Nanobody variants against the PRC barrel domain of RimM

The surface this nanobody covers is a largely hydrophobic patch of strands and adjoining loops, edged with glutamates, on the PRC barrel domain of ribosome maturation factor RimM from Heliobacterium modesticaldum. All structures here are computed, and the outcomes are calculated from their interfaces rather than measured.

Target sequence: PDSYYHFQLEGLSVFTEAGERLGQIEEILETGSNDVYVVRQASPPGEVLIPALKSVVLKVDLAAGTMTVRLPDGL

Starting nanobody sequence: QVQLQESGGGLVQPGGSLRLSCAASGFISELSVLSWVRQAPGEGREWVSSIVLLVGLTYYADSVKGRFTIARDNVKNTLYLLMDSLKSDDTAVYYCARGHMMRPTEYDSWGQGTQVTVSS

Backbone model:
Amino acid sequence: PDSYYHFQLEGLSVFTEAGERLGQIEEILETGSNDVYVVRQASPPGEVLIPALKSVVLKVDLAAGTMTVRLPDGL
Amino acid sequence: QVQLQESGGGLVQPGGSLRLSCAASGFISELSVLSWVRQAPGEGREWVSSIVLLVGLTYYADSVKGRFTIARDNVKNTLYLLMDSLKSDDTAVYYCARGHMMRPTEYDSWGQGTQVTVSS
Repeated sequence: PDSYYHFQLEGLSVFTEAGERLGQIEEILETGSNDVYVVRQASPPGEVLIPALKSVVLKVDLAAGTMTVRLPDGL
Repeated sequence: QVQLQESGGGLVQPGGSLRLSCAASGFISELSVLSWVRQAPGEGREWVSSIVLLVGLTYYADSVKGRFTIARDNVKNTLYLLMDSLKSDDTAVYYCARGHMMRPTEYDSWGQGTQVTVSS
């Protein structure tokens, strides 16, 4: 995550490990520690916030235009 | 597991104010979203407000925007809902709930609720 410029990440399609598409990165929120990716989709309308943590962002494939993330296990 | 307990409800006149508290026992990850959800008699649950702990972003339902404020005290591990300009339509049982920022429509823990009654 901290090895990529924001322009490289904006527009990427974000998928879960199971292959579910969460949307595209439309905005990146900068914090004092980890950035947060704002992932949106239009149909159905939705927004998911993805923290840029090593345990969460598993793969970034710029050539394919994708990011793979790990959703939290149930409690 | 986290346990959530609401308090601060009561009877108030229209235009009045109340502060609800939700005490959490147990670990709350910074990746959590803490929410207030209410349920009026005979109706389904209605989302009221949320705070995304990692970034401090707050969200409000249109019906309460400008009148309610969600806040968190990290030291006391307590979530608040400051309610001003209360209306009869705000009468409901108010629950606090925990979810995860990456699963924004799902809640994995709920409190028992506190009754707010707004009547003249």

Numbering is sequential along each chain, with no antibody scheme applied. Edits are always to the binder, and each round is built on and compared with the working design, the best variant so far.

In round 1, what happens to predicted binding with Val52→Thr + Met101→Ile + Pro104→Met is that it stays about level. Thr52 in CDR2 keeps valine's contact with target Leu49. In CDR3, Ile101 still lies against target Leu49 and Pro51 and adds a backbone hydrogen bond to Leu49, while Met104 only grazes target Glu47 and Val48. Binder Arg103 gains a salt bridge to target Glu20, but there is no net benefit and the edits are dropped.

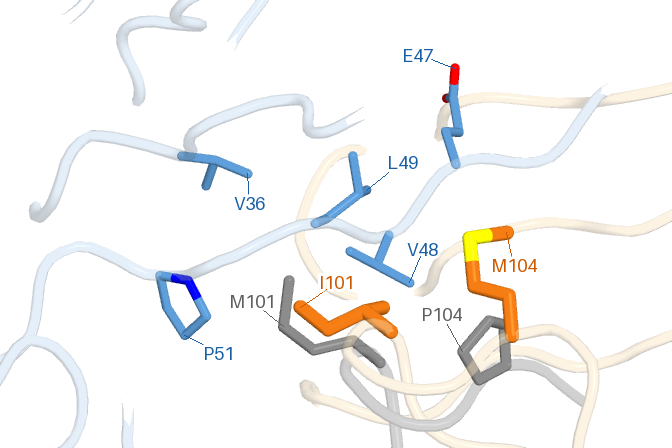
Met101→Ile and Pro104→Met near target Val48, Leu49 and Pro51, with old side chains gray, new ones orange and target residues blue. Dashes in these pictures mark polar contacts in a single prediction; a bond that most other predictions lack is treated as absent in the text.

In round 2, Thr105→Leu appears inconsequential for modelled binding. Neither side chain makes a steady contact from this CDR3 position, so the extra hydrophobic surface presumably has nothing to cover. Threonine stays.

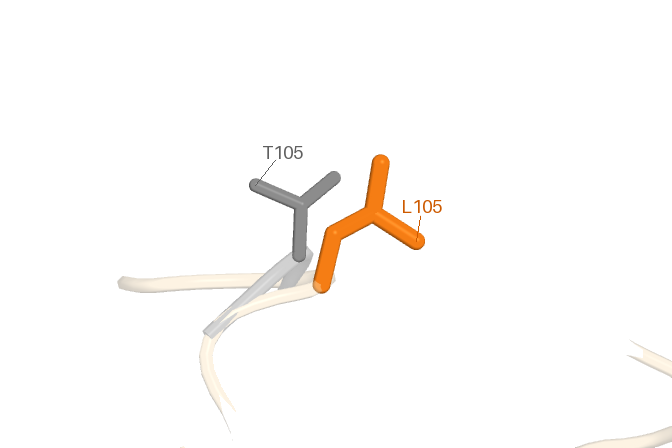
Thr105→Leu, with no target residue near enough to be drawn.

With Pro104→Met alone in round 3, the binder is predicted to hold the target more firmly. Proline rests on target Val48, whereas methionine reaches target Leu49, and binder Met101 gains a backbone hydrogen bond to that leucine. Removing the proline ring may let CDR3 settle against the strand, a benefit perhaps offset by the companion edits in round 1. Met104 joins the working design.

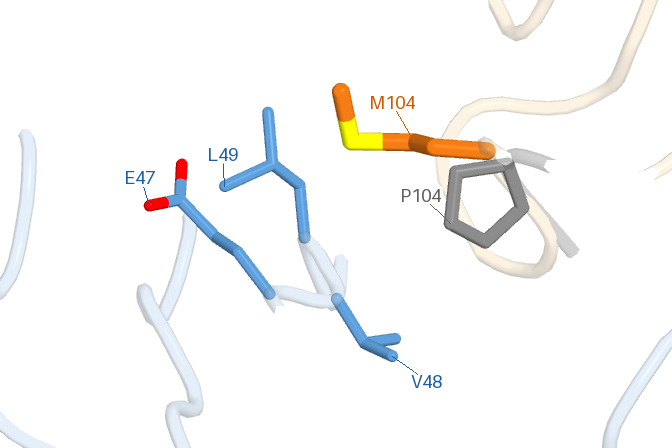
Pro104→Met beside target Glu47, Val48 and Leu49.

With the working design as the baseline, round 4's Tyr59→Phe + Met102→Tyr + Glu106→Ile sharply lowers predicted affinity. No reliable bound arrangement emerges, so only the old contacts offer clues. Binder Tyr59 in CDR2 hydrogen-bonds to target Glu47, which a phenylalanine side chain cannot do. Binder Met102 sits in a pocket of target Ile50, Pro51, Val56, Leu71 and Pro72, where tyrosine may be too bulky, and binder Glu106 merely brushes target Leu75. All three edits are dropped.

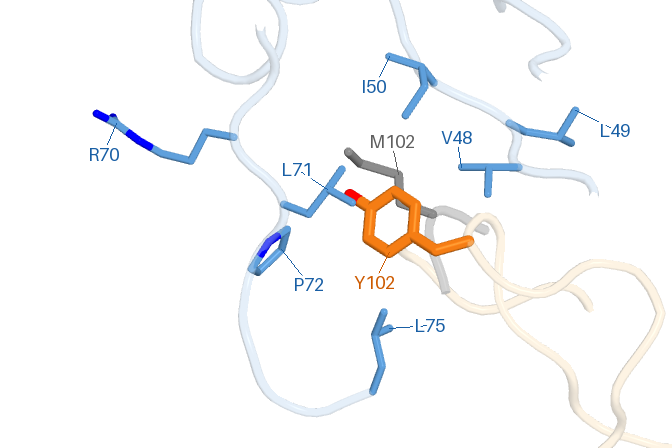
Met102→Tyr among target Ile50, Leu71 and Pro72.

Looking at Leu57→Trp in round 5, the computed binding verdict is unfavorable. This CDR2 residue keeps its contact with target Leu29 and adds target Val36. Binder Val55 also reaches target Thr31, and binder Arg103 pairs with target Glu20. These added contacts do not explain the decline, and leucine stays.

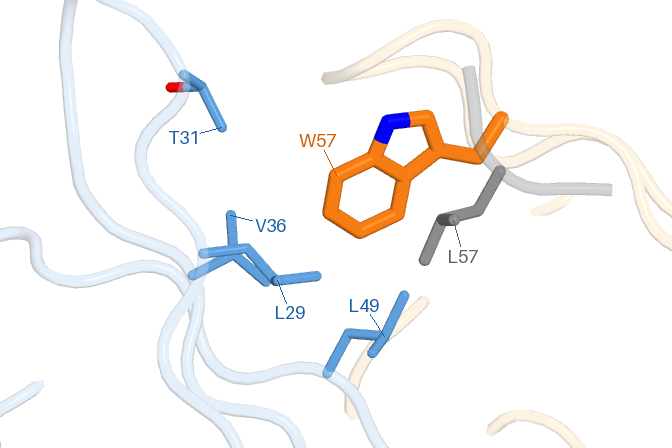
Leu57→Trp near target Leu29, Thr31, Val36 and Leu49.

In round 6, with Leu31→Tyr + Leu57→Arg + Met102→Leu, predicted binding goes up. Tyr31 in CDR1 covers target Leu53 as well as Pro51, and Leu102 occupies the same pocket as methionine. Arg57 leaves target Leu29, lies along target Val38 and Leu49, and forms salt bridges with target Glu27 and Glu47. This charge pairing is a plausible source of the gain, though it is not tested alone. Elsewhere, binder Trp47 and Tyr59 meet target Pro45, while the contacts with target Leu49 gained in round 3 lapse. All three edits carry forward.

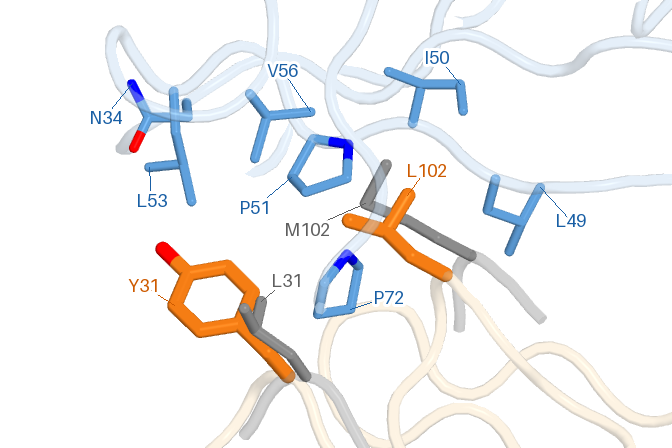
Met102→Leu and Leu31→Tyr with target Ile50, Pro51, Leu53, Val56 and Pro72.

In round 7, Arg103→Trp appears severely detrimental to modelled binding. Like arginine, tryptophan lies against target Leu71 and Pro72 and hydrogen-bonds to the Pro72 backbone, so the contacts leave the loss unexplained. A rigid, bulky ring may suit this spot less well than a flexible chain. Arginine stays.

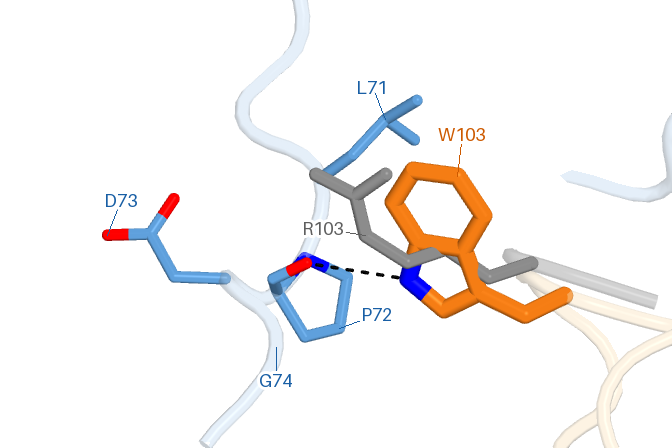
Arg103→Trp beside target Leu71, Pro72, Asp73 and Gly74.

With Tyr107→Phe in round 8, the binder is expected to hold the target about as firmly. Tyrosine at this CDR3 position only skims target Leu75 and phenylalanine has no steady partner, suggesting that the hydroxyl matters little. Binder Arg103 loses its packing against target Pro72 at no evident cost. The edit is not kept.

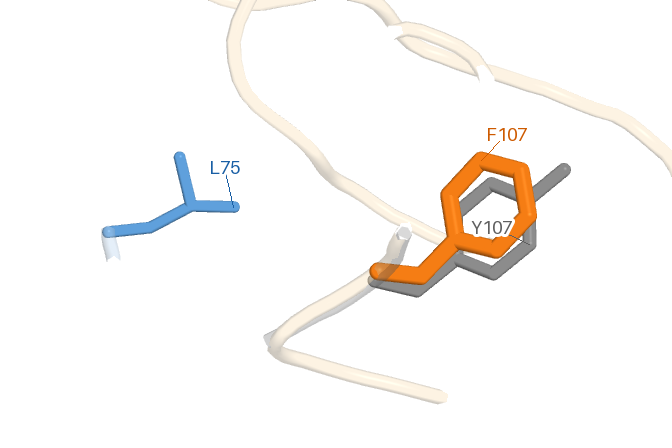
Tyr107→Phe near target Leu75.

Against the working design, Thr105→Leu in round 9 raises predicted affinity. Threonine now just reaches target Pro44, and the longer, nonpolar leucine settles on both Pro44 and Pro45. The same edit finds no partner in round 2, so the changes adopted since then have probably brought this target loop within range. Leu105 carries forward.

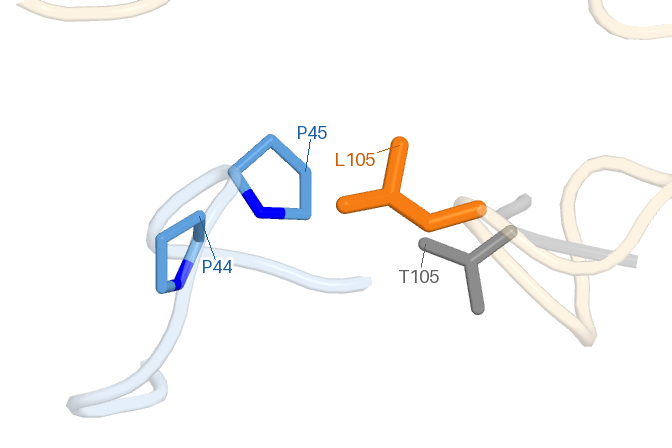
Thr105→Leu beside target Pro44 and Pro45.

For Tyr59→Trp in round 10, the computed binding verdict is unfavorable. Tryptophan preserves the packing against target Pro45 and Glu47 and the hydrogen bond to Glu47, and adds target Leu49. However, binder Val52 loses target Leu49 and binder Val55 loses target Val36, as though the larger ring displaces its CDR2 neighbors. Tyrosine stays.

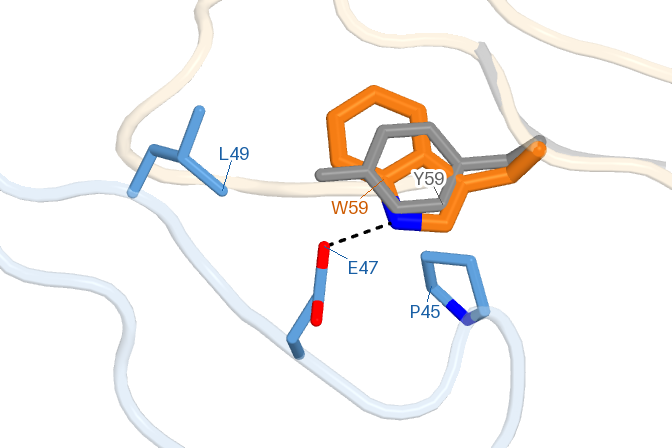
Tyr59→Trp with target Pro45, Glu47 and Leu49.

In round 11, what happens to predicted binding with Leu54→Val is that it stays put. Leucine lightly touches target Val36 and Pro51, and valine is just as marginal against target Thr31 and Val36. Binder Met101 picks up target Val36, but trading one peripheral aliphatic CDR2 residue for another seems to matter little. The working design is unchanged.

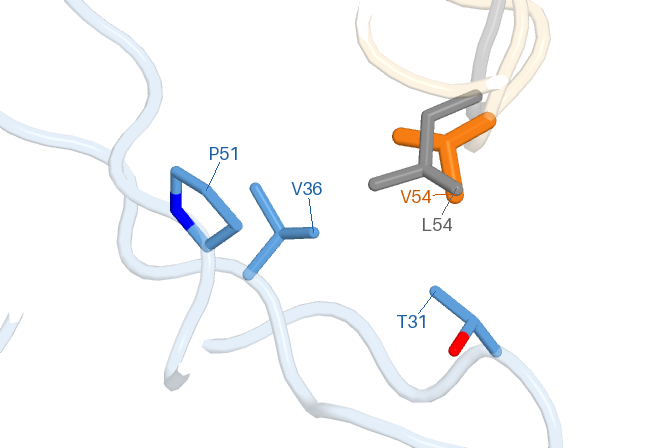
Leu54→Val near target Thr31, Val36 and Pro51.

In round 12, Val55→Leu + Arg57→Thr + Arg103→Asp appears highly detrimental to modelled binding, and the binder cannot be placed with confidence. Thr57 cannot replace the salt bridges to target Glu27 and Glu47. Asp103 puts a short acid where arginine lies along target Leu71, Pro72 and Leu75, and Leu55 adds bulk by target Leu29 and Val36. Any of these could contribute, and none is kept.

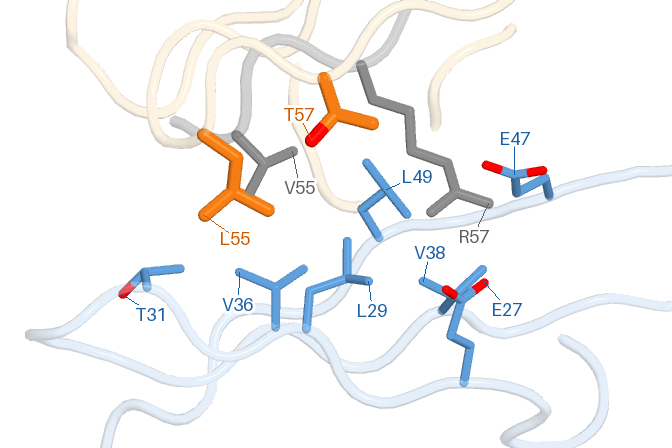
Val55→Leu and Arg57→Thr with target Glu27, Leu29, Val36 and Glu47.

With Leu102→Ile + Arg103→Phe + Leu105→Val in round 13, the binder is predicted to hold the target far less firmly, again without a trustworthy complex. Isoleucine branches close to the backbone and may fit the pocket poorly. Phenylalanine cannot make arginine's hydrogen bond to target Pro72, and valine may fall short of target Pro44 and Pro45. The set is dropped.

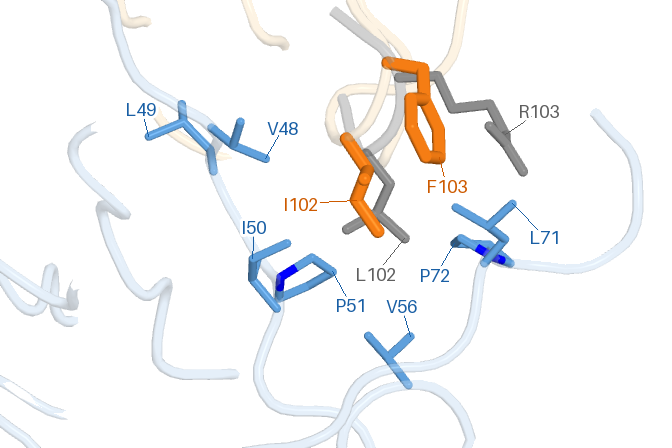
Leu102→Ile and Arg103→Phe among target Ile50, Pro51, Val56, Leu71 and Pro72.

Relative to the working design, round 14's Met101→Ile + Arg103→Ile + Glu106→Ala greatly lowers predicted affinity. Ile101 retains target Leu49 and Pro51, but Ile103 touches only target Pro72, giving up Leu71, Leu75 and the hydrogen bond. Ala106 also lets go of target Leu75, and binder Trp47 and Tyr59 come away from target Pro45. Thinner packing on both target loops probably accounts for the loss, and the edits are discarded.

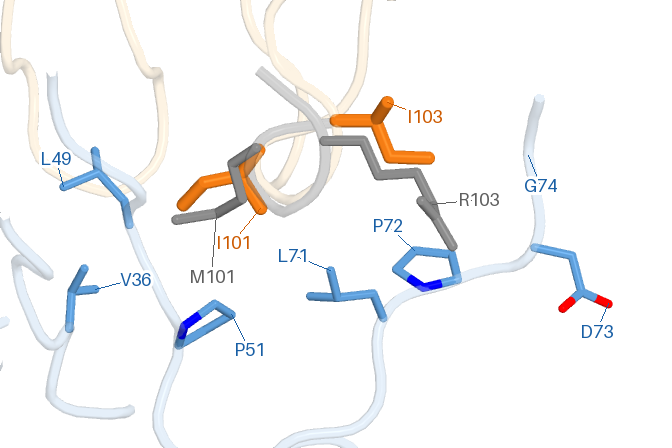
Arg103→Ile and Met101→Ile with target Leu49, Pro51, Leu71 and Pro72.

Looking at Tyr31→Met + Val52→Trp + Leu102→Phe in round 15, the computed verdict is strongly unfavorable, with no dependable binding geometry. Large rings replace the valine on target Leu49 and the leucine in the pocket, so crowding is a reasonable guess. Met31 also removes the ring covering target Pro51 and Leu53. None carries forward.

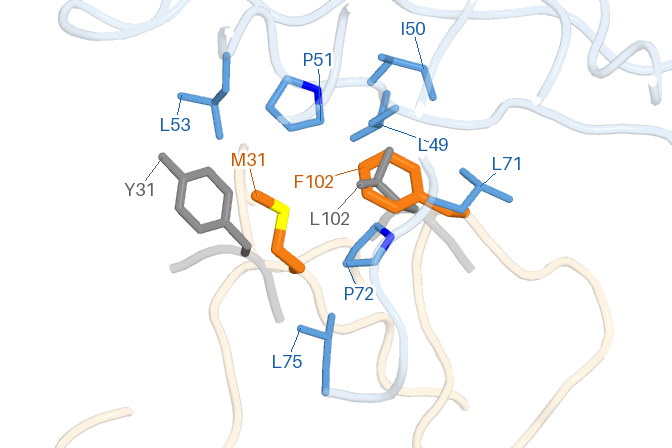
Leu102→Phe and Tyr31→Met near target Ile50, Pro51, Leu53 and Leu71.

In round 16, with Leu54→Lys + Val55→Ile + Leu105→Glu, predicted binding goes down steeply. Lys54 gains hydrogen bonds to target Ser33 and Asn34, and Ile55 adds target Leu49. However, Glu105 and binder Trp47 both lose target Pro44 and Pro45, and binder Arg57 ends up near the like charge of target Arg40. Those costs seem to outweigh the new bonds, and the edits are dropped.

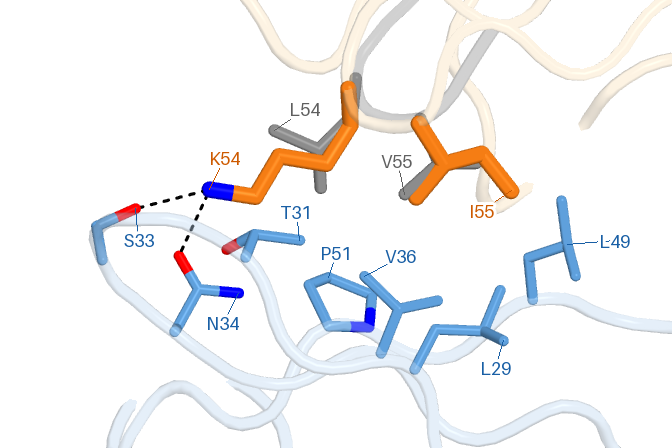
Val55→Ile and Leu54→Lys with target Leu29, Thr31, Ser33, Asn34 and Val36.

In round 17, Leu102→Met + Glu106→Arg + Tyr107→Phe appears beneficial to modelled binding. Met102 keeps the pocket contacts and extends to target Val69, Arg106 lies on target Leu75 just as glutamate does, and Phe107 has no steady partner. Binder Met101 regains target Val36 and its backbone bond to target Leu49, and binder Arg103 pairs with target Glu20, though binder Arg57 leaves Leu49. A fuller pocket and more positive charge facing an acidic target may both help. All three edits are kept.

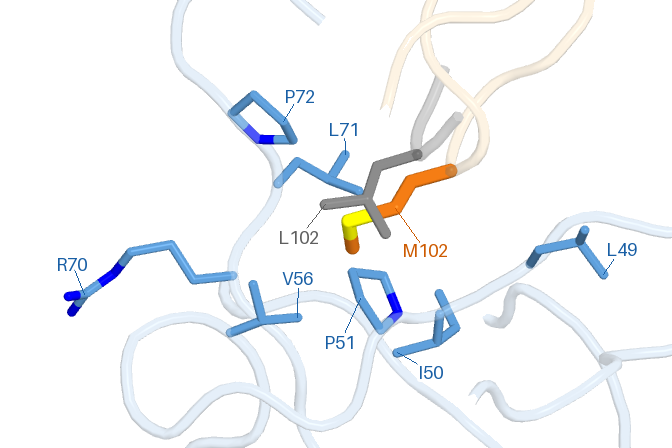
Leu102→Met among target Ile50, Pro51, Val56, Leu71 and Pro72.

With Tyr31→Phe + Arg103→Leu + Arg106→Ala in round 18, the binder is expected to hold the target about as firmly. Phe31 covers target Pro51 and Leu53 without a hydroxyl. Leu103 gives up the salt bridge to target Glu20 but lies against target Leu71 and Leu75, while Ala106 hardly reaches Leu75. Aliphatic packing may therefore stand in for charge at binder position 103. The working design is unchanged.

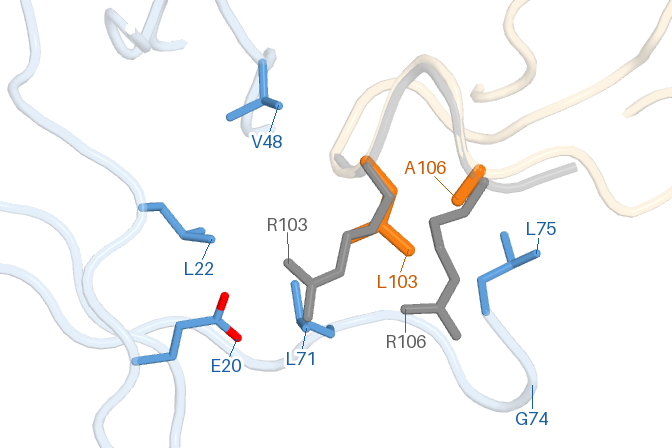
Arg103→Leu and Arg106→Ala near target Glu20, Leu71 and Leu75.

The best design overall is that of round 17, which has a confidently modelled interface and is predicted to bind far better than the start. It carries Leu31→Tyr + Leu57→Arg + Pro104→Met + Thr105→Leu + Glu106→Arg + Tyr107→Phe.

Final sequence: QVQLQESGGGLVQPGGSLRLSCAASGFISEYSVLSWVRQAPGEGREWVSSIVLLVGRTYYADSVKGRFTIARDNVKNTLYLLMDSLKSDDTAVYYCARGHMMRMLRFDSWGQGTQVTVSS

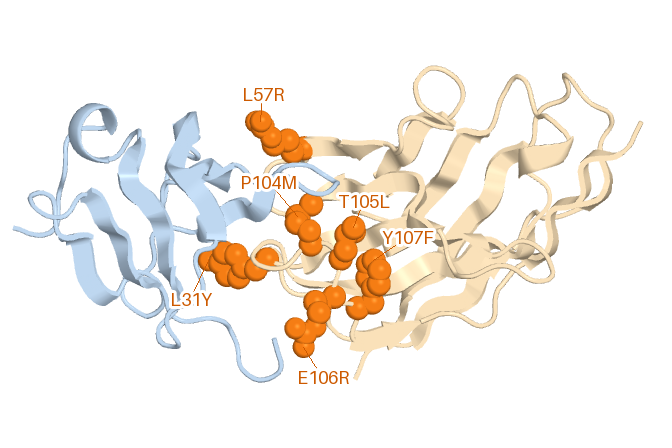
The whole final complex, with the target pale blue, the binder pale orange and side chains that differ from the start as orange spheres.

The predictions favor a binder whose CDR3 covers the hydrophobic patch with flexible nonpolar side chains. Binder Met101 pairs with the backbone of target Leu49, and methionine or leucine at 102 fills the pocket between target Ile50 and Leu71. Methionine is preferred to proline at 104, and leucine at 105 helps once the target's Pro44 and Pro45 loop is within reach. Around this core, the favored binder residues are an aromatic at 31 over target Pro51 and Leu53, arginine at 57 between target Glu27 and Glu47, tyrosine at 59, and arginine or possibly leucine at 103.

The predictions disfavor tryptophan at binder positions 57, 59 and 103, even where it keeps or adds contacts. On the weaker evidence of combined edits, they also argue against aromatics or isoleucine at 102, aspartate, phenylalanine or isoleucine at 103, an acid at 105, and giving up the positive charge at 57.